Client: The target is a type II toxin-antitoxin system PemK/MazF family toxin from Eubacteriales, possibly one domain of it: MGEKGPGQVMLSEHPYLSLSIRKLTNTIKRNGTNYKPGDIVIAKISFSEANSGNAKVRPVLVISTESHNKNRNDLVVLKISSKSISDARWEIVIRDAKQTGLKIPSKIVCDGVKTVCKEDVRFIGRLDRLTLKKVKKNLENLLFGD

The starting antibody Fv, with heavy (HC) and light (LC) chains each numbered sequentially, is: VH: QVQLKQSDAELVKPGASVKISCKASGYTSKRQPVHWVKQKPEQGLDWIGYINLKNGNTKYNEKFKDKVTLTADKSSSTASMHLNSLTSEDSAVYFCKRDHKITEYWGQGTTLTVSS VL: DILMTQSHKFMSTSVGDRVSITCKASQDIDGDLAWYQQKPGRSPKVLIYSANYRDTGVPDRFTGSGSGTDFTLTISNVQSEDLTDYFCQQYNKLPLTFGVGTKLELK

Modelled complex:
């Protein structure tokens, strides 16, 4: 399993990335232009849908495909929260936070769908594979289920 | 590279109006709003409002809505704050603030002095 | 409006010490809190977003903690350049509101 990733590290192409992001990329290698489903980023998110003048800086989960992320300026993301803020059916507790970069116990809010600009995010980690599977199933039910 | 440059300090008479400008340079996008903040000595900071440079949309702190008008010139990437009916209570340092990517950038501040 | 209270206007410390500056919100702000540093005659500089995420270039000695209503900025191994003003700001609800600040002074 001694893997080199499929792409190149892009740290040199993002001069505004924080030291925390660099430390994280030394632990979990990432091609800086290749955001993937399961990536956790810090992003600016608007308070108001109508007038987006005051944004919150929050961790979010990338759910858009690698193909989308390569070809567009935006990412499709889910909110991450430390509190219950929606119907419990759509909230998934993160039980394995070791690689996530999250600082407190958190939940994925699957009905908290947003788009963010790739330029307005900073990579902090990844969601574990099993929890990402639960998110995918939950989204399927939310969007296309009963 | 990314900079917010504010207009020079102003000394004005009570009852007058003033315009404080904030010019952005080095930004790649017009999506980030410009926020305005008032700082009086020993009284801390008050948020005044914001203006979106792309579409001109504004939001005001209710405390300032009758005192302040925010405008933007998209072509020059300049936001302006107009203060009317000045009193000594308006004497303060005024800052503009705008994000570039995740990092916050602040103007150098503009000192407004309303003569007593 | 959400009132942000910093209980100590002044705090004394020495270079090399560990100091904690507190901030209390009048209601739950869900971790939507930033910490700022301001040197005399300068504009504010953000240190911490979301209660505990350092902004780009901020030294590791600055640590944010807390959630809900009670927040702390901790400076470990205080340096001489750290002896200045610090204030919190909530961004959970408009209007955005600030604490009045805490001045960190040499003992």
């Amino acid at each position: 399993m001694g893997e080199k990733g499929p792409g190149q590290v892009m740290l040199s192409e993002h001069p505004y990335l924080s030291l925390s992001i660099r430390k994280l990329t030394n632990t979990i290698k990432r091609n800086g232009t290749n955001y993937k489903p399961g990536d956790i980023v810090i992003a600016k998110i608007s308070f108001s849908e109508a007038n987006s003048g005051n944004a919150k800086v929050r961790p979010v989960l990338v759910i858009s495909t690698e193909s989308h992320n390569k070809n567009r300026n935006d990412l499709v993301v889910l909110k991450i929260s430390s509190k219950s803020i929606s119907d419990a059916r759509w909230e998934i507790v993160i039980r394995d936070a070791k690689q996530t970069g999250l600082k407190i116990p958190s939940k994925i809010v699957c009905d908290g769908v947003k788009t963010v600009c790739k330029e307005d995010v900073r990579f902090i980690g990844r969601l574990d594979r099993l929890t990402l599977k639960k998110v995918k199933k939950n989204l399927e039910n939310l969007l296309f289920g009963d | 590279q990314v900079q917010l440059k504010q207009s020079d300090a102003e000394l004005v008479k009570p009852g007058a109006s003033v315009k404080i400008s904030c010019k952005a340079s080095g930004y790649t996008s017009k999506r980030q709003p410009v926020h305005w903040v008032k700082q009086k000595p020993e009284q801390g900071l008050d948020w005044i409002g914001y203006i979106n440079l792309k579409n001109g949309n504004t939001k005001y702190n209710e405390k300032f809505k009758d005192k302040v008008t925010l405008t933007a010139d998209k072509s020059s990437s300049t936001a302006s704050m107009h203060l009317n009916s000045l009193t000594s209570e308006d004497s303060a340092v005024y800052f503009c603030k705008r994000d570039h990517k995740i990092t916050e950038y602040w103007g150098q501040g503009t000192t407004l002095t309303v003569s007593s | 409006d959400i009132l942000m209270t910093q209980s100590h206007k002044f705090m004394s410390t020495s270079v090399g010490d560990r100091v904690s500056i507190t901030c209390k919100a009048s209601q739950d702000i869900d971790g939507d809190l930033a910490w700022y540093q301001q040197k005399p005659g300068r504009s504010p500089k953000v240190l911490i977003y979301s209660a505990n995420y350092r902004d780009t270039g901020v030294p590791d000695r600055f640590t944010g903690s807390g959630s809900g209503t009670d927040f702390t900025l901790t400076i470990s191994n205080v340096q001489s350049e750290d002896l200045t003003d610090y204030f919190c700001q909530q961004y959970n609800k408009l209007p955005l509101t600030f604490g009045v600040g805490t001045k960190l002074e040499l003992k």

Consultant: All structures and binding outcomes here are computed predictions, not laboratory measurements.

Client: The first mutant combines LC D30->N and LC N52->D. D30 forms a salt bridge with target R58, and N52 rests against target K103. What happens?

Consultant: Predicted binding is far weaker, so the starting design remains the incumbent. The mutant has no reliable pose from which to read contacts. Losing the charge opposite R58 is a plausible cause, but the replacements cannot be judged separately.

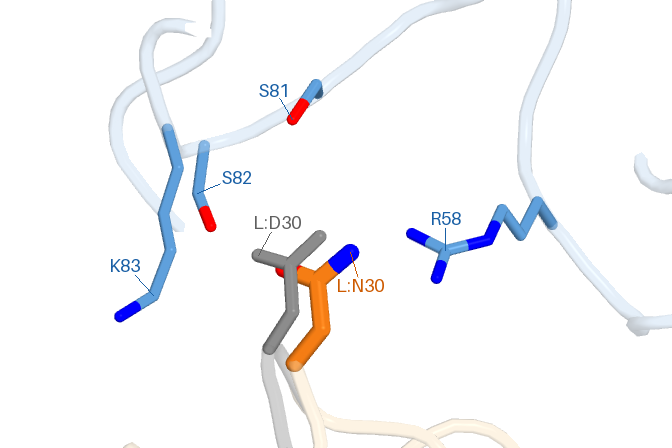
LC D30->N near target R58, S81, S82 and K83, with the old side chain gray, the new one orange and the target blue. Only one of the repeated predictions is pictured each time, with dashes for its possible hydrogen bonds; some don't hold up in repeat predictions, and the text doesn't count them.

Client: What about LC Y91->K with LC N92->P? Y91 lies against target K56, which N92 only grazes.

Consultant: The modelled interface holds about level, and the incumbent stays. Both new residues just brush target N54. The pose shifts, and LC D32 loses its salt bridges to target K56 and R58, while LC D30 gains one to K56, perhaps compensating.

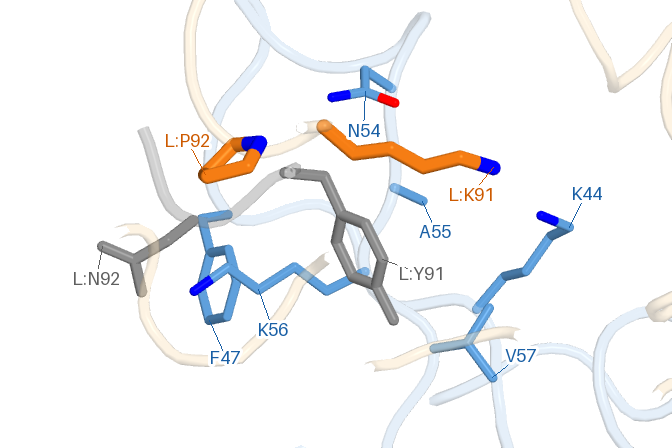
LC Y91->K and N92->P near target N54, A55, K56 and V57.

Client: HC I102 nestles among target I42, D120, V121 and R122, and LC S50 hydrogen-bonds to the backbone of target V57. How do HC I102->D and LC S50->V fare?

Consultant: Predicted binding is weaker, and neither is kept. The pose is too uncertain to interpret. Aspartate would put a charge in a partly hydrophobic site beside acidic D120, and valine lacks serine's hydroxyl, so either could be responsible.

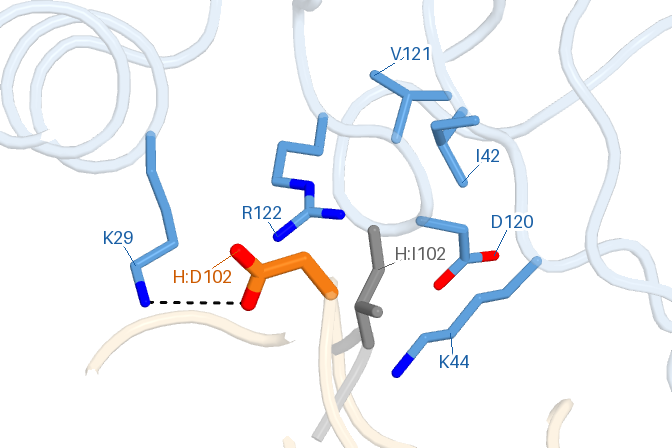
HC I102->D near target I42, K44, D120, V121 and R122.

Client: And LC Y53->F, where the tyrosine touches target I42, K103 and I124?

Consultant: Predicted binding is essentially unchanged, so tyrosine stays. In a shifted pose, phenylalanine keeps those neighbours and adds target P59. The ring appears to matter more than the hydroxyl.

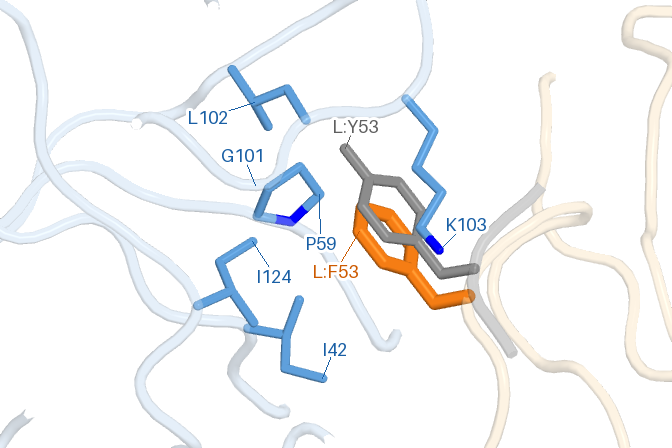
LC Y53->F near target I42, P59, K103 and I124.

Client: Consider HC I102->L with LC N52->F. I102 meets target I42 and D120 through R122, and N52 meets target K103.

Consultant: The modelled interface improves greatly, making this mutant the incumbent. L102 trades I42 for target K44, and F52 covers both K103 and target I104. As the pose shifts, LC D30 gains hydrogen bonds to target S81 and S82, and LC Y91 takes over from LC S50 in bonding to the target V57 backbone. HC T28 loses its bond to target E119. Extra hydrophobic burial and better seating probably help, though neither replacement can claim the credit alone.

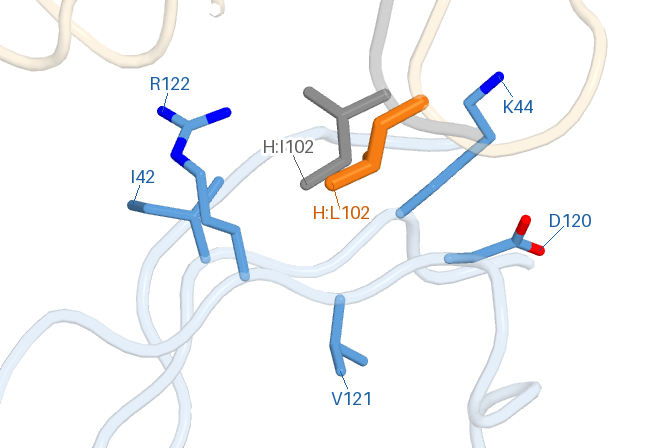
HC I102->L near target I42, K44, D120, V121 and R122.

Client: What comes of HC K101->Q and LC N92->D? K101 leans on target E119, and the backbone of N92 hydrogen-bonds to target K56.

Consultant: Predicted binding is stronger, and both pass into the new incumbent. The pose moves again, with Q101 still against E119. D92 retains the backbone bond and adds salt bridges to target K56 and K83. Matching those lysines with an acid is a likely explanation, although Q101 may contribute too.

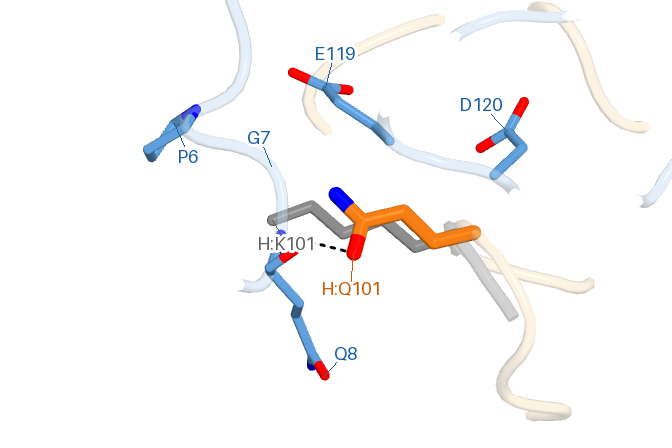
HC K101->Q near target E119 and D120, with the earlier binder laid onto the new pose.

Client: LC F52 contacts target K103 and I104, while LC Y53 contacts target I42 and I124 and hydrogen-bonds to the target G101 backbone. What do LC F52->M and Y53->R do?

Consultant: The modelled interface deteriorates sharply, and the incumbent keeps both rings. M52 has the same neighbours, and R53 retains I42 and the G101 bond but loses I124. HC L102 also slips away from target A43 and V57. Flexible chains may cover this surface less well than rings, and arginine brings positive charge near K103.

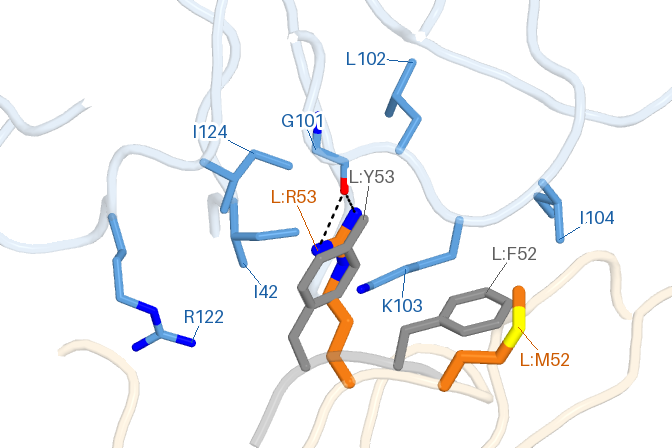
LC F52->M and Y53->R near target I42, G101, K103, I104 and I124.

Client: HC Q32 only skims target K44, A55 and D120. How does HC Q32->Y turn out?

Consultant: This single replacement makes predicted binding stronger and joins the incumbent. Tyrosine fits against all those residues and hydrogen-bonds to D120 and the K44 backbone. The backbones of HC Q101 and T103 also gain bonds to K44. A large ring with a polar tip seems to fill space that glutamine leaves open.

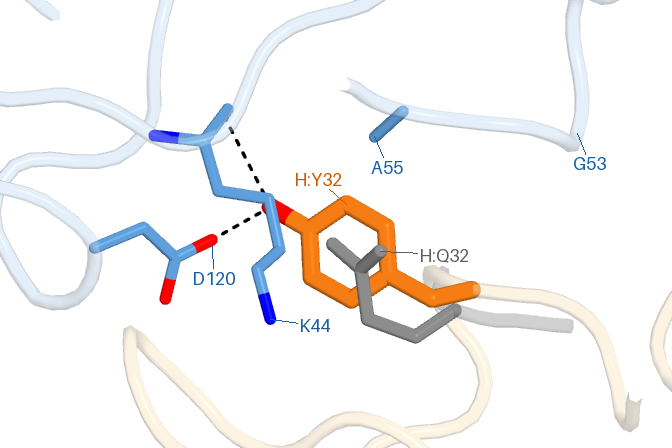
HC Q32->Y near target K44, G53, A55 and D120.

Client: What about HC Y50->W, where the tyrosine sits against target N54?

Consultant: The modelled interface neither improves nor deteriorates appreciably, so Y50 remains. Tryptophan touches target G53 instead, apparently exchanging one modest loop contact for another.

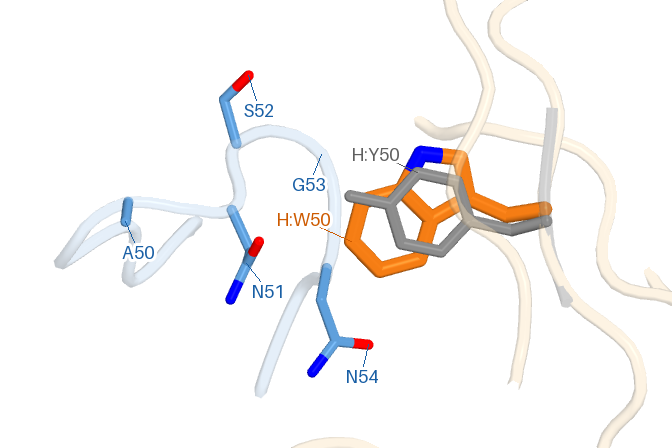
HC Y50->W near target S52, G53 and N54.

Client: Take HC Y32->M with HC Y50->R. Y32 touches target K44, A55 and D120, hydrogen-bonding to K44 and D120, and Y50 touches target N54.

Consultant: The pair gives weaker predicted binding and is dropped. Methionine reaches only K44, without tyrosine's hydrogen bonds, and HC Q101 and T103 lose their backbone bonds to K44. R50 bonds to the backbone of target S52 and G53. Dismantling the K44 network is the likelier cause, though arginine may share the blame.

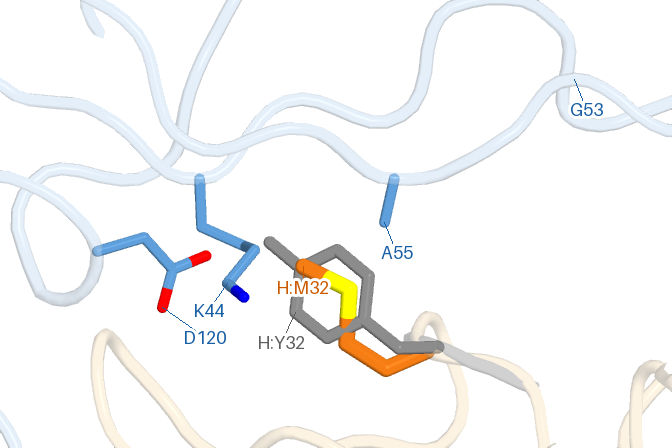
HC Y32->M near target K44, G53, A55 and D120.

Client: LC Y91 lies along target K56 and hydrogen-bonds to the target V57 backbone. What does LC Y91->N do?

Consultant: Predicted binding stays about the same, as does the incumbent. Asparagine bonds to target N54 and the target A55 backbone, while LC S50 recovers its bond to V57. These polar contacts seem to make up for the ring.

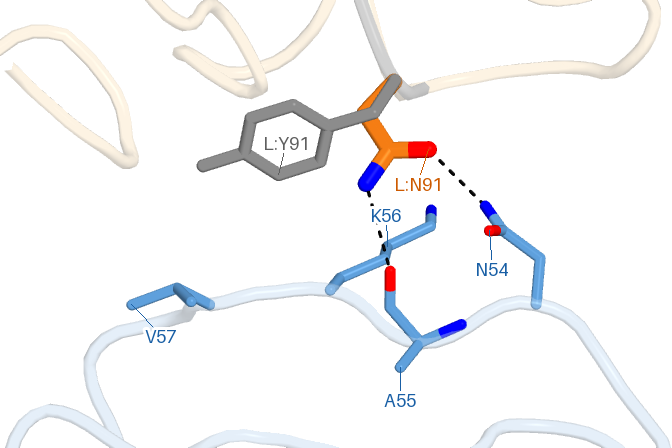
LC Y91->N near target N54, A55, K56 and V57.

Client: And HC Y50->N with LC I29->S? Y50 rests on target N54, and I29 hardly reaches target K83.

Consultant: There is little change in the modelled interface, and neither is adopted. N50 only brushes target G53 and N54, S29 remains marginal at K83, and LC L94 picks up target S52. Neither original side chain looks essential.

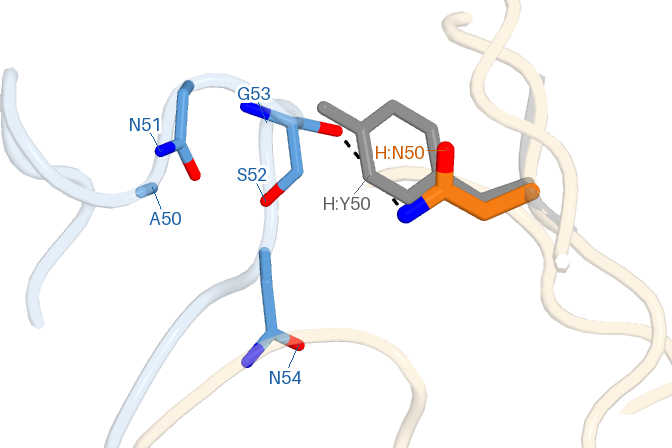
HC Y50->N near target S52, G53 and N54.

Client: How about HC L102->I with LC Y49->F? L102 is surrounded by target I42 through K44, V57 and D120 through R122, and Y49 touches target V57.

Consultant: Predicted binding is comparable, so the incumbent stands. Isoleucine keeps most of the site, losing R122 and meeting K44 through a backbone hydrogen bond, and F49 still touches V57. Either branched hydrophobe seems to fit at HC 102. That hints that LC F52 matters more in the earlier paired gain, although the surroundings now differ.

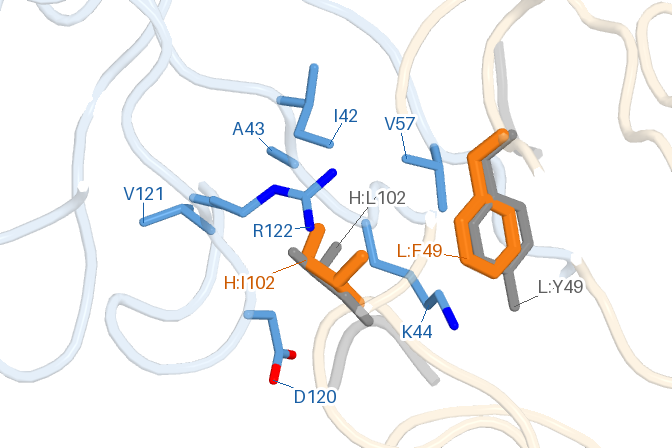
HC L102->I and LC Y49->F near target I42, K44, V57, D120 and V121.

Client: HC R31 touches target C117 and forms salt bridges with target E119 and D120. LC Y91 meets target K56 and the V57 backbone. What follows from HC R31->H and LC Y91->D?

Consultant: The modelled interface comes out roughly even, and the incumbent is retained. H31 makes no lasting target contact. D91 stays against K56, LC D32 also settles against that lysine, and LC S50 bonds to V57. The arginine's salt bridges may be worth little, or the LC changes may offset their loss.

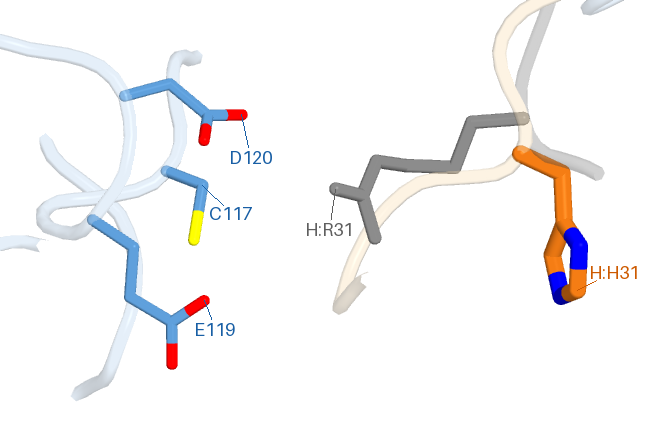
HC R31->H near target C117, E119 and D120.

Client: What of HC P33->N with HC Q101->L? P33 sits against target G53, while Q101 touches target E119 and bonds through its backbone to target K44.

Consultant: Here the modelled interface deteriorates, and the incumbent is unchanged. N33 hydrogen-bonds to target N54, and L101 preserves the glutamine's contacts. However, HC R31 gives up target C117 and E119 while gaining a bond to the K44 backbone, which HC Y32 loses. Proline may hold that loop in shape, or leucine may be ill suited beside acidic E119.

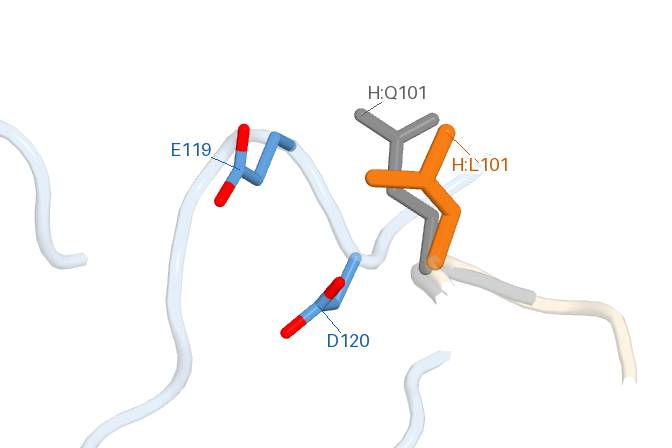
HC Q101->L near target E119 and D120.

Client: Which design is best overall?

Consultant: The incumbent carrying HC Q32->Y, K101->Q and I102->L with LC N52->F and N92->D. Its predicted binding is far stronger than the starting design's, and its interface is confidently modelled: VH: QVQLKQSDAELVKPGASVKISCKASGYTSKRYPVHWVKQKPEQGLDWIGYINLKNGNTKYNEKFKDKVTLTADKSSSTASMHLNSLTSEDSAVYFCKRDHQLTEYWGQGTTLTVSS VL: DILMTQSHKFMSTSVGDRVSITCKASQDIDGDLAWYQQKPGRSPKVLIYSAFYRDTGVPDRFTGSGSGTDFTLTISNVQSEDLTDYFCQQYDKLPLTFGVGTKLELK

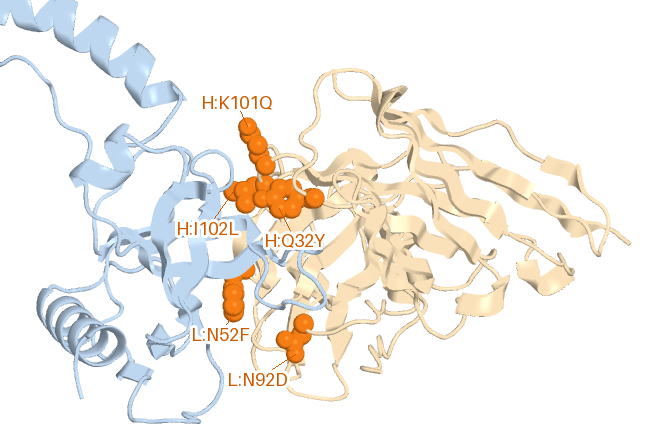
The whole final complex, with the target pale blue, the binder pale orange and side chains that differ from the start as orange spheres.

Client: What does this target want from a binder?

Consultant: The predictions favor acidic residues at LC 30, 32 and 92, facing target K56, R58 and K83. They favor aromatic rings at LC 52 and 53, over target K103, I104, I42 and I124, and leucine or isoleucine at HC 102, among target I42, V57 and V121. Tyrosine at HC 32, the only gain isolated by a single replacement, engages target K44 and D120, while HC D99 pairs with K44. HC 50 and LC 91 accept varied side chains.

The changes to avoid come from paired replacements, so each is tentative: removing the charge at LC 30, putting an acid at HC 102, swapping the rings at HC 32 or LC 52 and 53 for flexible chains, and replacing HC P33 and Q101 together.